Fitting a Minibinder to an MPN Domain Protein

An exposed protein surface that mixes oily and charged side chains poses a double problem: a binder must cover the nonpolar groups without stranding the charges away from water. The target here, an MPN domain-containing protein from Lentisphaerota, offers such a surface, largely on two helices. All structures and outcomes below are computed predictions, with no experiment behind them.

Target: MNHQPWEEMMKLYVKEKSDLGYYASEPSSVFQEFKCLADADQESLWILGTNTKNKVKIKEMINLGGLDSCNVYPRIIFKRLIMTDCSAVIMIHNHPSGIPDPSNDDIRLTSIVKDGAKIFDIRLLDHIIVGENSYFSFREKNLI

Starting binder, 77 residues: MSREERIAELLRKAERLVPAERLQKAIDEILEILGGDELSEEQKLDAEALAAYAQVKKYPKDPEGRRLLEEIEEFLQ

Co-folded model of the target and the binder:
């Protein structure tokens, strides 16, 4: 497998900007949109920024690689959401292992984004971790 | 003009719309949430701009506020 340019391949898998305007209402629907990430060799962190009716306004990759510093990504996420006038956000990332169970870092990141989004009057709707043929939804587990 | 000088000017303009104490409280809150002392100086400037944005947008009918939001967006780019 050719990993260069890895970032561009990931964006092609998700079609970063070509699939805007759809509604992100169910965890399973979001999983279907991002299920191709299960084939990826690297972790990535994505956001869907939405309006008040859950219509997707932005779909962007925030990070490529491991999620080893929870404090770096929330600033970038809020910056993008504010600049595009989003009222809500869904976070998506993948585990190359195929196992979608959240790590402690995933849990901490979710808490930071949830608390920080309130400052901007933005709702964290879900955090979805994509594995092989399966996903973990923080909302479904009542962790949001 | 340096980014430090630009943010200082933006914060001074924000104080025309937002009480200084409230603005400072918002800055302190966002800095704590985003990592406090672990943030670089550049990241702290971004955090201050984000806090100012969040406070100024609460005045949507004020033309000075709308212009300031555009200036803050430029700073954040």

Every edit is made in the binder, and each candidate is compared with the working design, the best one so far.

The first candidate changes glutamate 29 to methionine and leucine 50 to phenylalanine. Glu29, in the binder's second helix, touches target Ile119, while Leu50, in the third, meets target Lys79 and Phe120. Predicted binding is severely impaired, and no reliable complex emerges. A rigid ring may crowd position 50, though either edit could be responsible.

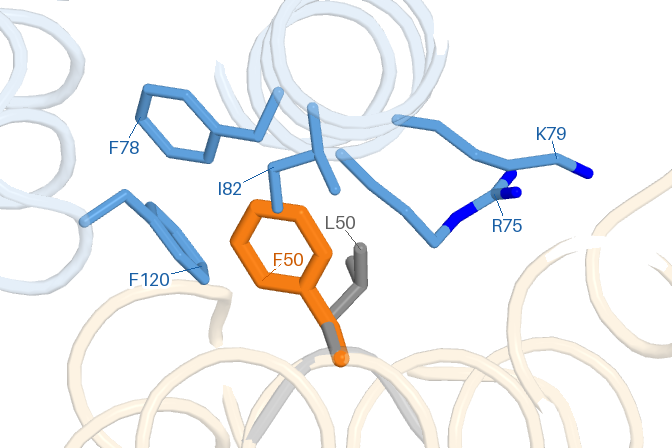
Leucine 50 to phenylalanine, overlaid on the earlier pose near target Lys79 and Phe120, with the old side chain gray, the new one orange and target residues blue. These views use one predicted model apiece and draw its polar contacts as dashes; the description keeps to bonds found in a majority of the models.

Next come glutamate 29 to tryptophan, beside target Ile119, and glutamate 38 to aspartate, in a loop that hydrogen-bonds to target Asn71. In this model, the pair appears to make a poorer binder. Its placement is uncertain, so there are no dependable contacts to explain why.

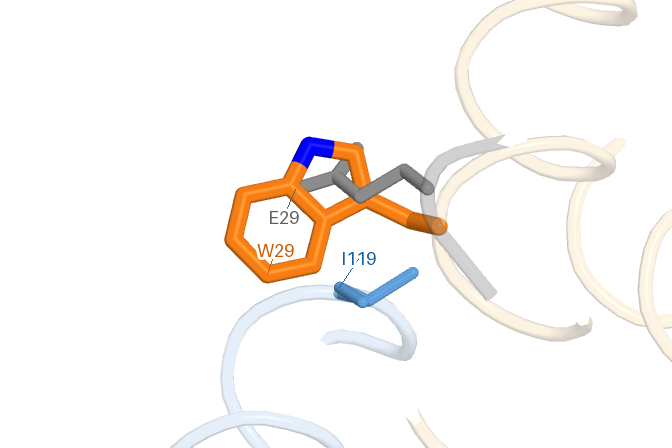
Glutamate 29 to tryptophan, beside target Ile119.

Isoleucine 30 to leucine alters a second-helix residue lying against target Ile119 and Phe120. The candidate is predicted to outperform the starting binder and becomes the working design. Leu30 keeps the same partners, so the gain may reflect a closer fit or leucine's greater preference for helices.

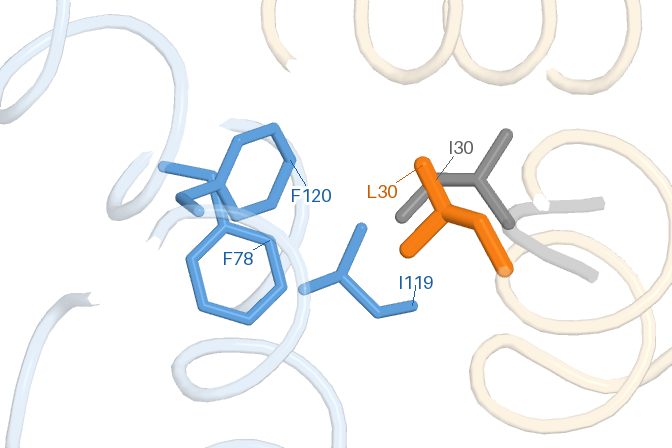
Isoleucine 30 to leucine, with target Phe78, Ile119 and Phe120.

Tyrosine 53 to glutamine replaces a third-helix ring resting on target Ile82. Computed affinity falls sharply, and the binder has no convincing position on the target. Polar glutamine probably cannot replace the broad cover that the ring gives isoleucine.

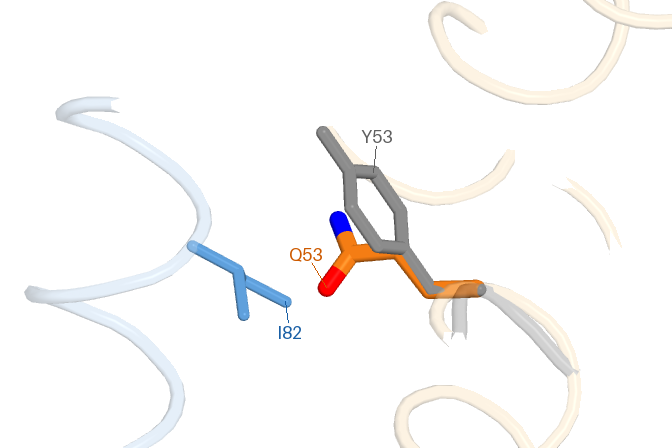
Tyrosine 53 to glutamine, overlaid on the earlier pose beside target Ile82.

One candidate combines glutamate 29 to leucine, glutamine 43 to leucine, glutamate 73 to phenylalanine and leucine 76 to tyrosine. The first two positions graze target Ile119 and lie against target Arg75, respectively. In the binder's fourth helix, Glu73 brushes target Met83, while Leu76 meets target Lys79 with both its side chain and a backbone hydrogen bond. The expectation is much weaker binding. No credible complex forms, and the cause cannot be assigned to one edit.

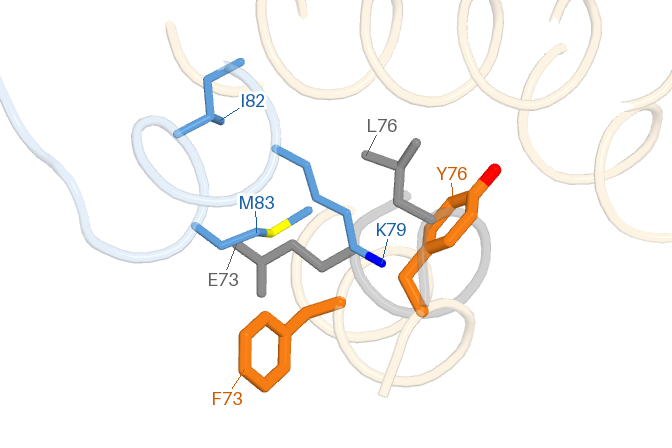
Leucine 76 to tyrosine and glutamate 73 to phenylalanine, near target Lys79, Ile82 and Met83.

Leucine 76 to phenylalanine changes that contact with target Lys79 on its own. For predicted binding, the variant is impaired. Phe76 still touches the lysine but loses the hydrogen bond, perhaps because the larger ring displaces the backbone.

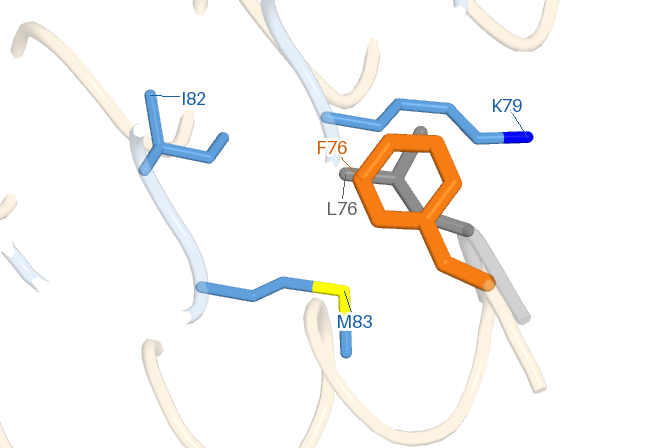
Leucine 76 to phenylalanine, near target Lys79, Ile82 and Met83.

Leucine 34 to serine shortens a second-helix side chain covering target Pro74 and Phe78. The model suggests that this leaves the binder worse at binding. Ser34 only skims target Asn71 and Arg75, and binder Leu30 loses target Ile119. New polar contacts elsewhere apparently cannot repay the lost nonpolar cover.

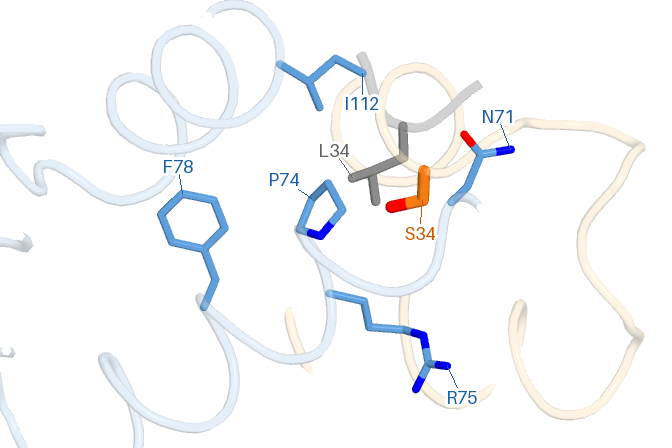
Leucine 34 to serine, near target Asn71, Pro74, Arg75 and Phe78.

The next edits are leucine 30 to isoleucine, leucine 50 to tyrosine, glutamate 73 to methionine and leucine 76 to glutamine. Among target residues, Leu30 touches Ile119 and Phe120; Leu50 touches Lys79, Ile82 and Phe120; Glu73 grazes Met83; and Leu76 holds Lys79. The candidate is predicted to fall far short of the working design, with no settled placement. A ring at position 50 is again a suspect, but only one of several.

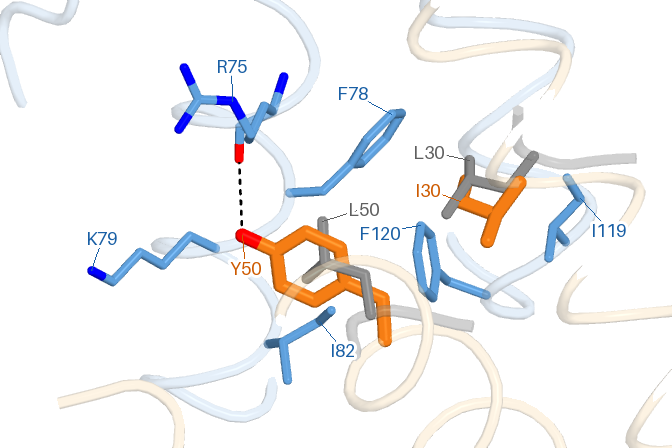
Leucine 50 to tyrosine and leucine 30 to isoleucine, near target Lys79, Ile82, Ile119 and Phe120.

Leucine 30 to proline changes the residue against target Ile119 and Phe120. Modelled affinity drops steeply, and the complex becomes uncertain. Proline lacks the amide hydrogen needed within a helix, so it probably distorts the backbone as well as giving up leucine's reach.

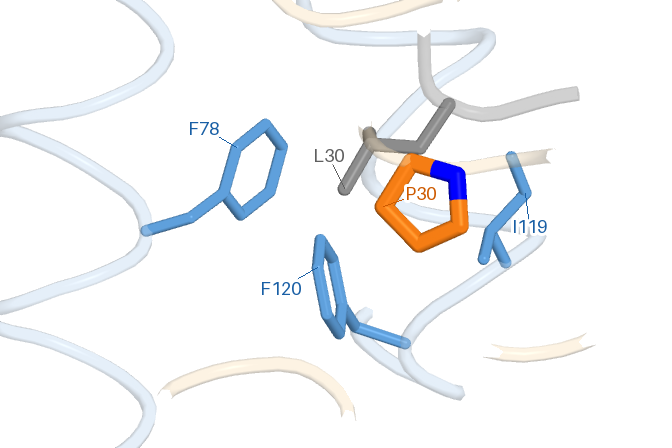
Leucine 30 to proline, with target Phe78, Ile119 and Phe120.

Glutamine 43 to glycine accompanies leucine 50 to glutamate. Both lie in the third helix, the first against target Arg75 and the second against target Lys79, Ile82 and Phe120. Binding is expected to weaken greatly, and no trustworthy arrangement is found. Glycine may loosen the helix, while glutamate would bring a charge into largely oily surroundings.

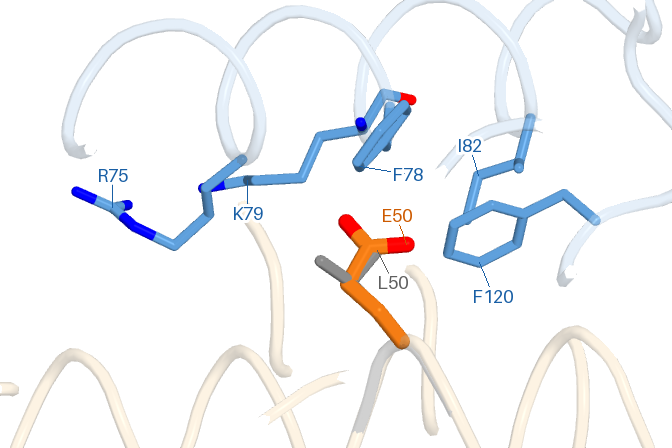
Leucine 50 to glutamate, overlaid on the earlier pose near target Lys79, Ile82 and Phe120.

The same positions, with the same partners, now take glutamine 43 to glutamate and leucine 50 to methionine. Predicted binding is greatly improved, and both edits enter the working design. Glu43 forms a salt bridge with target Arg75, while Met50 keeps leucine's contacts and adds target Phe78. Charge pairing and a flexible nonpolar chain could each contribute.

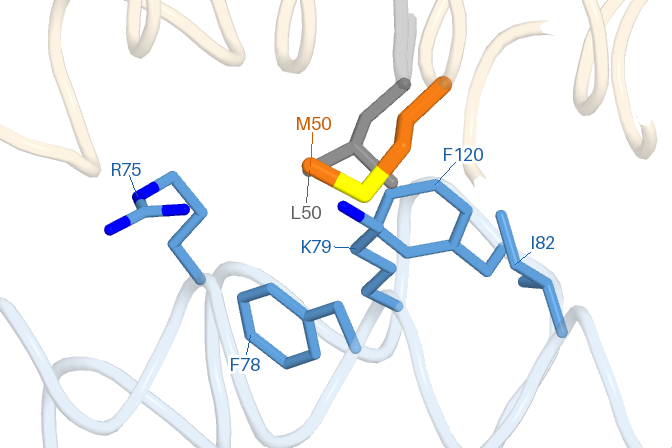
Leucine 50 to methionine, among target Phe78, Lys79, Ile82 and Phe120.

Leucine 76 to alanine trims the side chain against target Lys79. In the model, this leaves a far poorer binder. The backbone hydrogen bond survives, but the side-chain contact disappears. Taken with the phenylalanine result, this suggests that the position needs both.

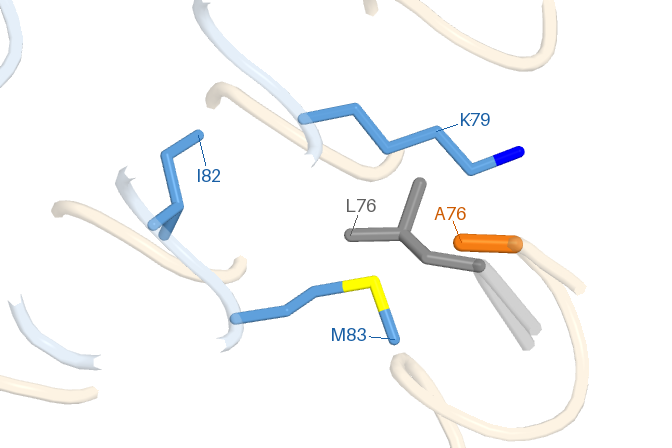
Leucine 76 to alanine, near target Lys79, Ile82 and Met83.

Glutamate 73 to lysine reverses a charge on a residue now resting against target Met83. The candidate is predicted to surpass the working design and replaces it. Lys73 keeps that contact and forms a salt bridge with target Asp85, which gains a hydrogen bond from binder Tyr53 and loses its bridge to binder Lys57. A positive charge probably suits this acidic neighbor better.

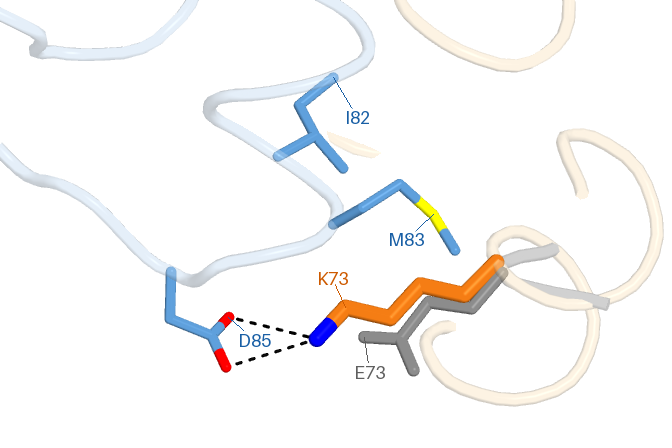
Glutamate 73 to lysine, near target Ile82, Met83 and Asp85.

Another candidate joins glutamate 29 to aspartate, leucine 34 to phenylalanine, methionine 50 to leucine and leucine 76 to proline. On the target, Glu29 touches Ile119; Leu34 covers Pro74, Arg75 and Phe78; Met50 spans Phe78, Lys79, Ile82 and Phe120; and Leu76 holds Lys79. Computed affinity goes down. Phe34 and Pro76 keep the old contacts, but Asp29 only grazes its partner, Leu50 retains just Phe120, and binder Asp46 loses its salt bridge to target Lys79. The thinner contact around the third helix is a plausible cause.

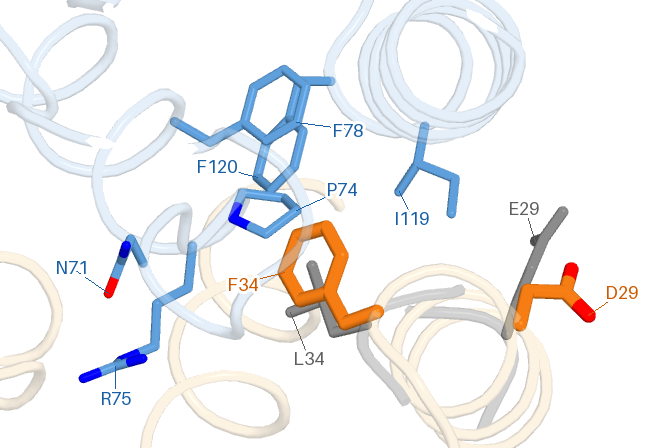
Leucine 34 to phenylalanine and glutamate 29 to aspartate, near target Pro74, Arg75, Phe78 and Ile119.

Leucine 34 to phenylalanine, over target Pro74, Arg75 and Phe78, now comes with alanine 26 to threonine, glutamate 48 to isoleucine and lysine 61 to proline, at positions without steady target contact. The prediction is stronger binding, and all four are carried forward. Phe34 additionally reaches target Phe120, Thr26 brushes target Ile119, and Ile48 and Pro61 make no lasting contact. Wider aromatic packing may help, but the ring's contribution is not isolated.

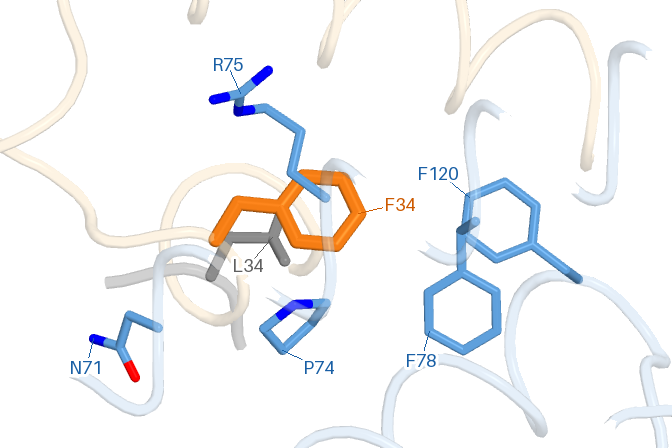
Leucine 34 to phenylalanine, near target Pro74, Arg75, Phe78 and Phe120.

Isoleucine 33 to methionine, in the second helix against target Asp115 and Gly116, is paired with glutamate 43 to glutamine, at the salt bridge to target Arg75. Predicted binding is essentially unchanged, and the working design stays. Met33 adds target Ile112, while Gln43 touches the arginine without the bridge. The effects may cancel, or both may be small.

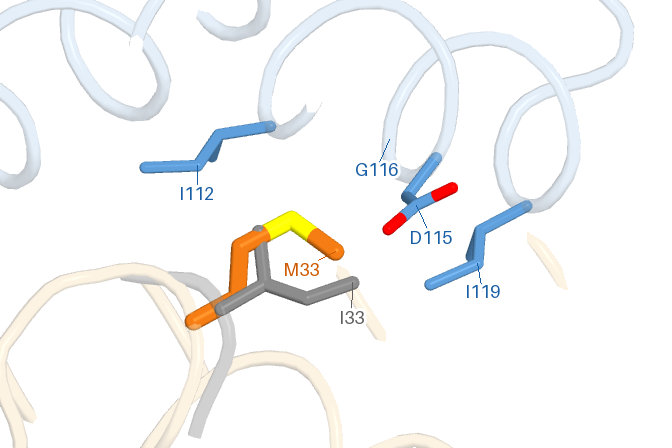
Isoleucine 33 to methionine, near target Ile112, Asp115 and Gly116.

Isoleucine 33 to arginine and phenylalanine 34 to glutamine alter neighbors that together cover target Asp115, Gly116, Pro74, Arg75, Phe78 and Phe120. In this model, the pair appears to reduce binding. Arg33 touches only Asp115, without a salt bridge, and Gln34 only Arg75. As with serine at position 34, lost nonpolar cover is the likely cost.

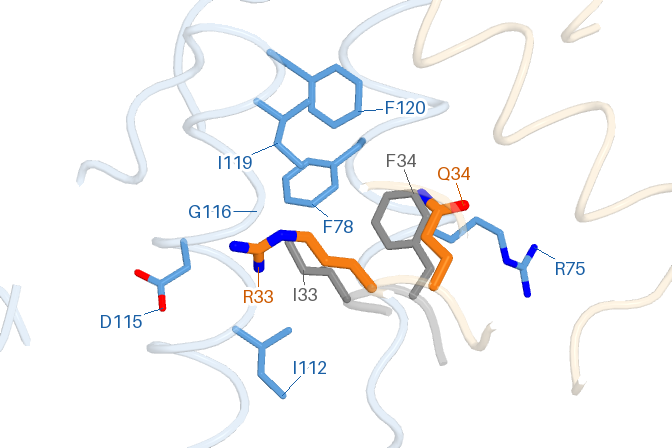
Phenylalanine 34 to glutamine and isoleucine 33 to arginine, near target Arg75, Phe78, Asp115 and Phe120.

The best design overall carries Thr26, Leu30, Phe34, Glu43, Ile48, Met50, Pro61 and Lys73. It has a confidently modelled interface and is predicted to bind far better than the start.

Final binder: MSREERIAELLRKAERLVPAERLQKTIDELLEIFGGDELSEEEKLDAIAMAAYAQVKKYPPDPEGRRLLEEIKEFLQ

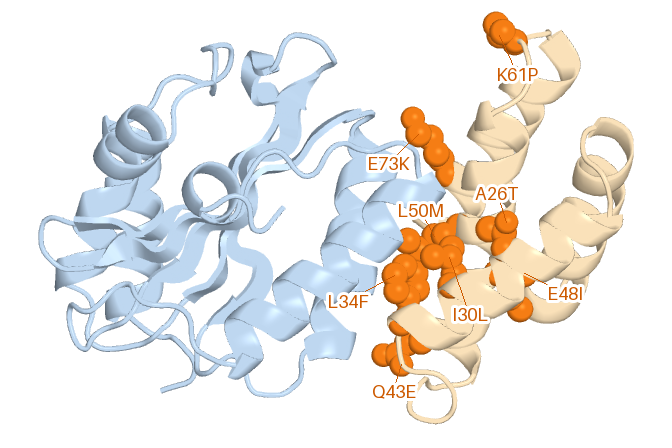
The final complex, with the target pale blue, the binder pale orange and side chains that differ from the start as orange spheres.

For this target, the predictions favor nonpolar cover over its Pro74, Phe78, Ile82, Ile119 and Phe120. The binder supplies it with leucine at 30, a large hydrophobic residue at 34, flexible methionine at 50 and tyrosine at 53. Isoleucine, or possibly methionine, suits position 33, and leucine at 76 provides both packing and a backbone hydrogen bond to target Lys79. Around this core, the favored design pairs charges: binder Lys73 with target Asp85, binder Asp46 with target Lys79, binder Lys58 with target Asp121, and binder Glu43 with target Arg75, although that last bridge may be dispensable.

The predictions disfavor proline at 30, polar replacements at 34, glutamine at 53, and either alanine or phenylalanine at 76. Rings or a negative charge at 50 also look risky, though they appear only alongside other edits.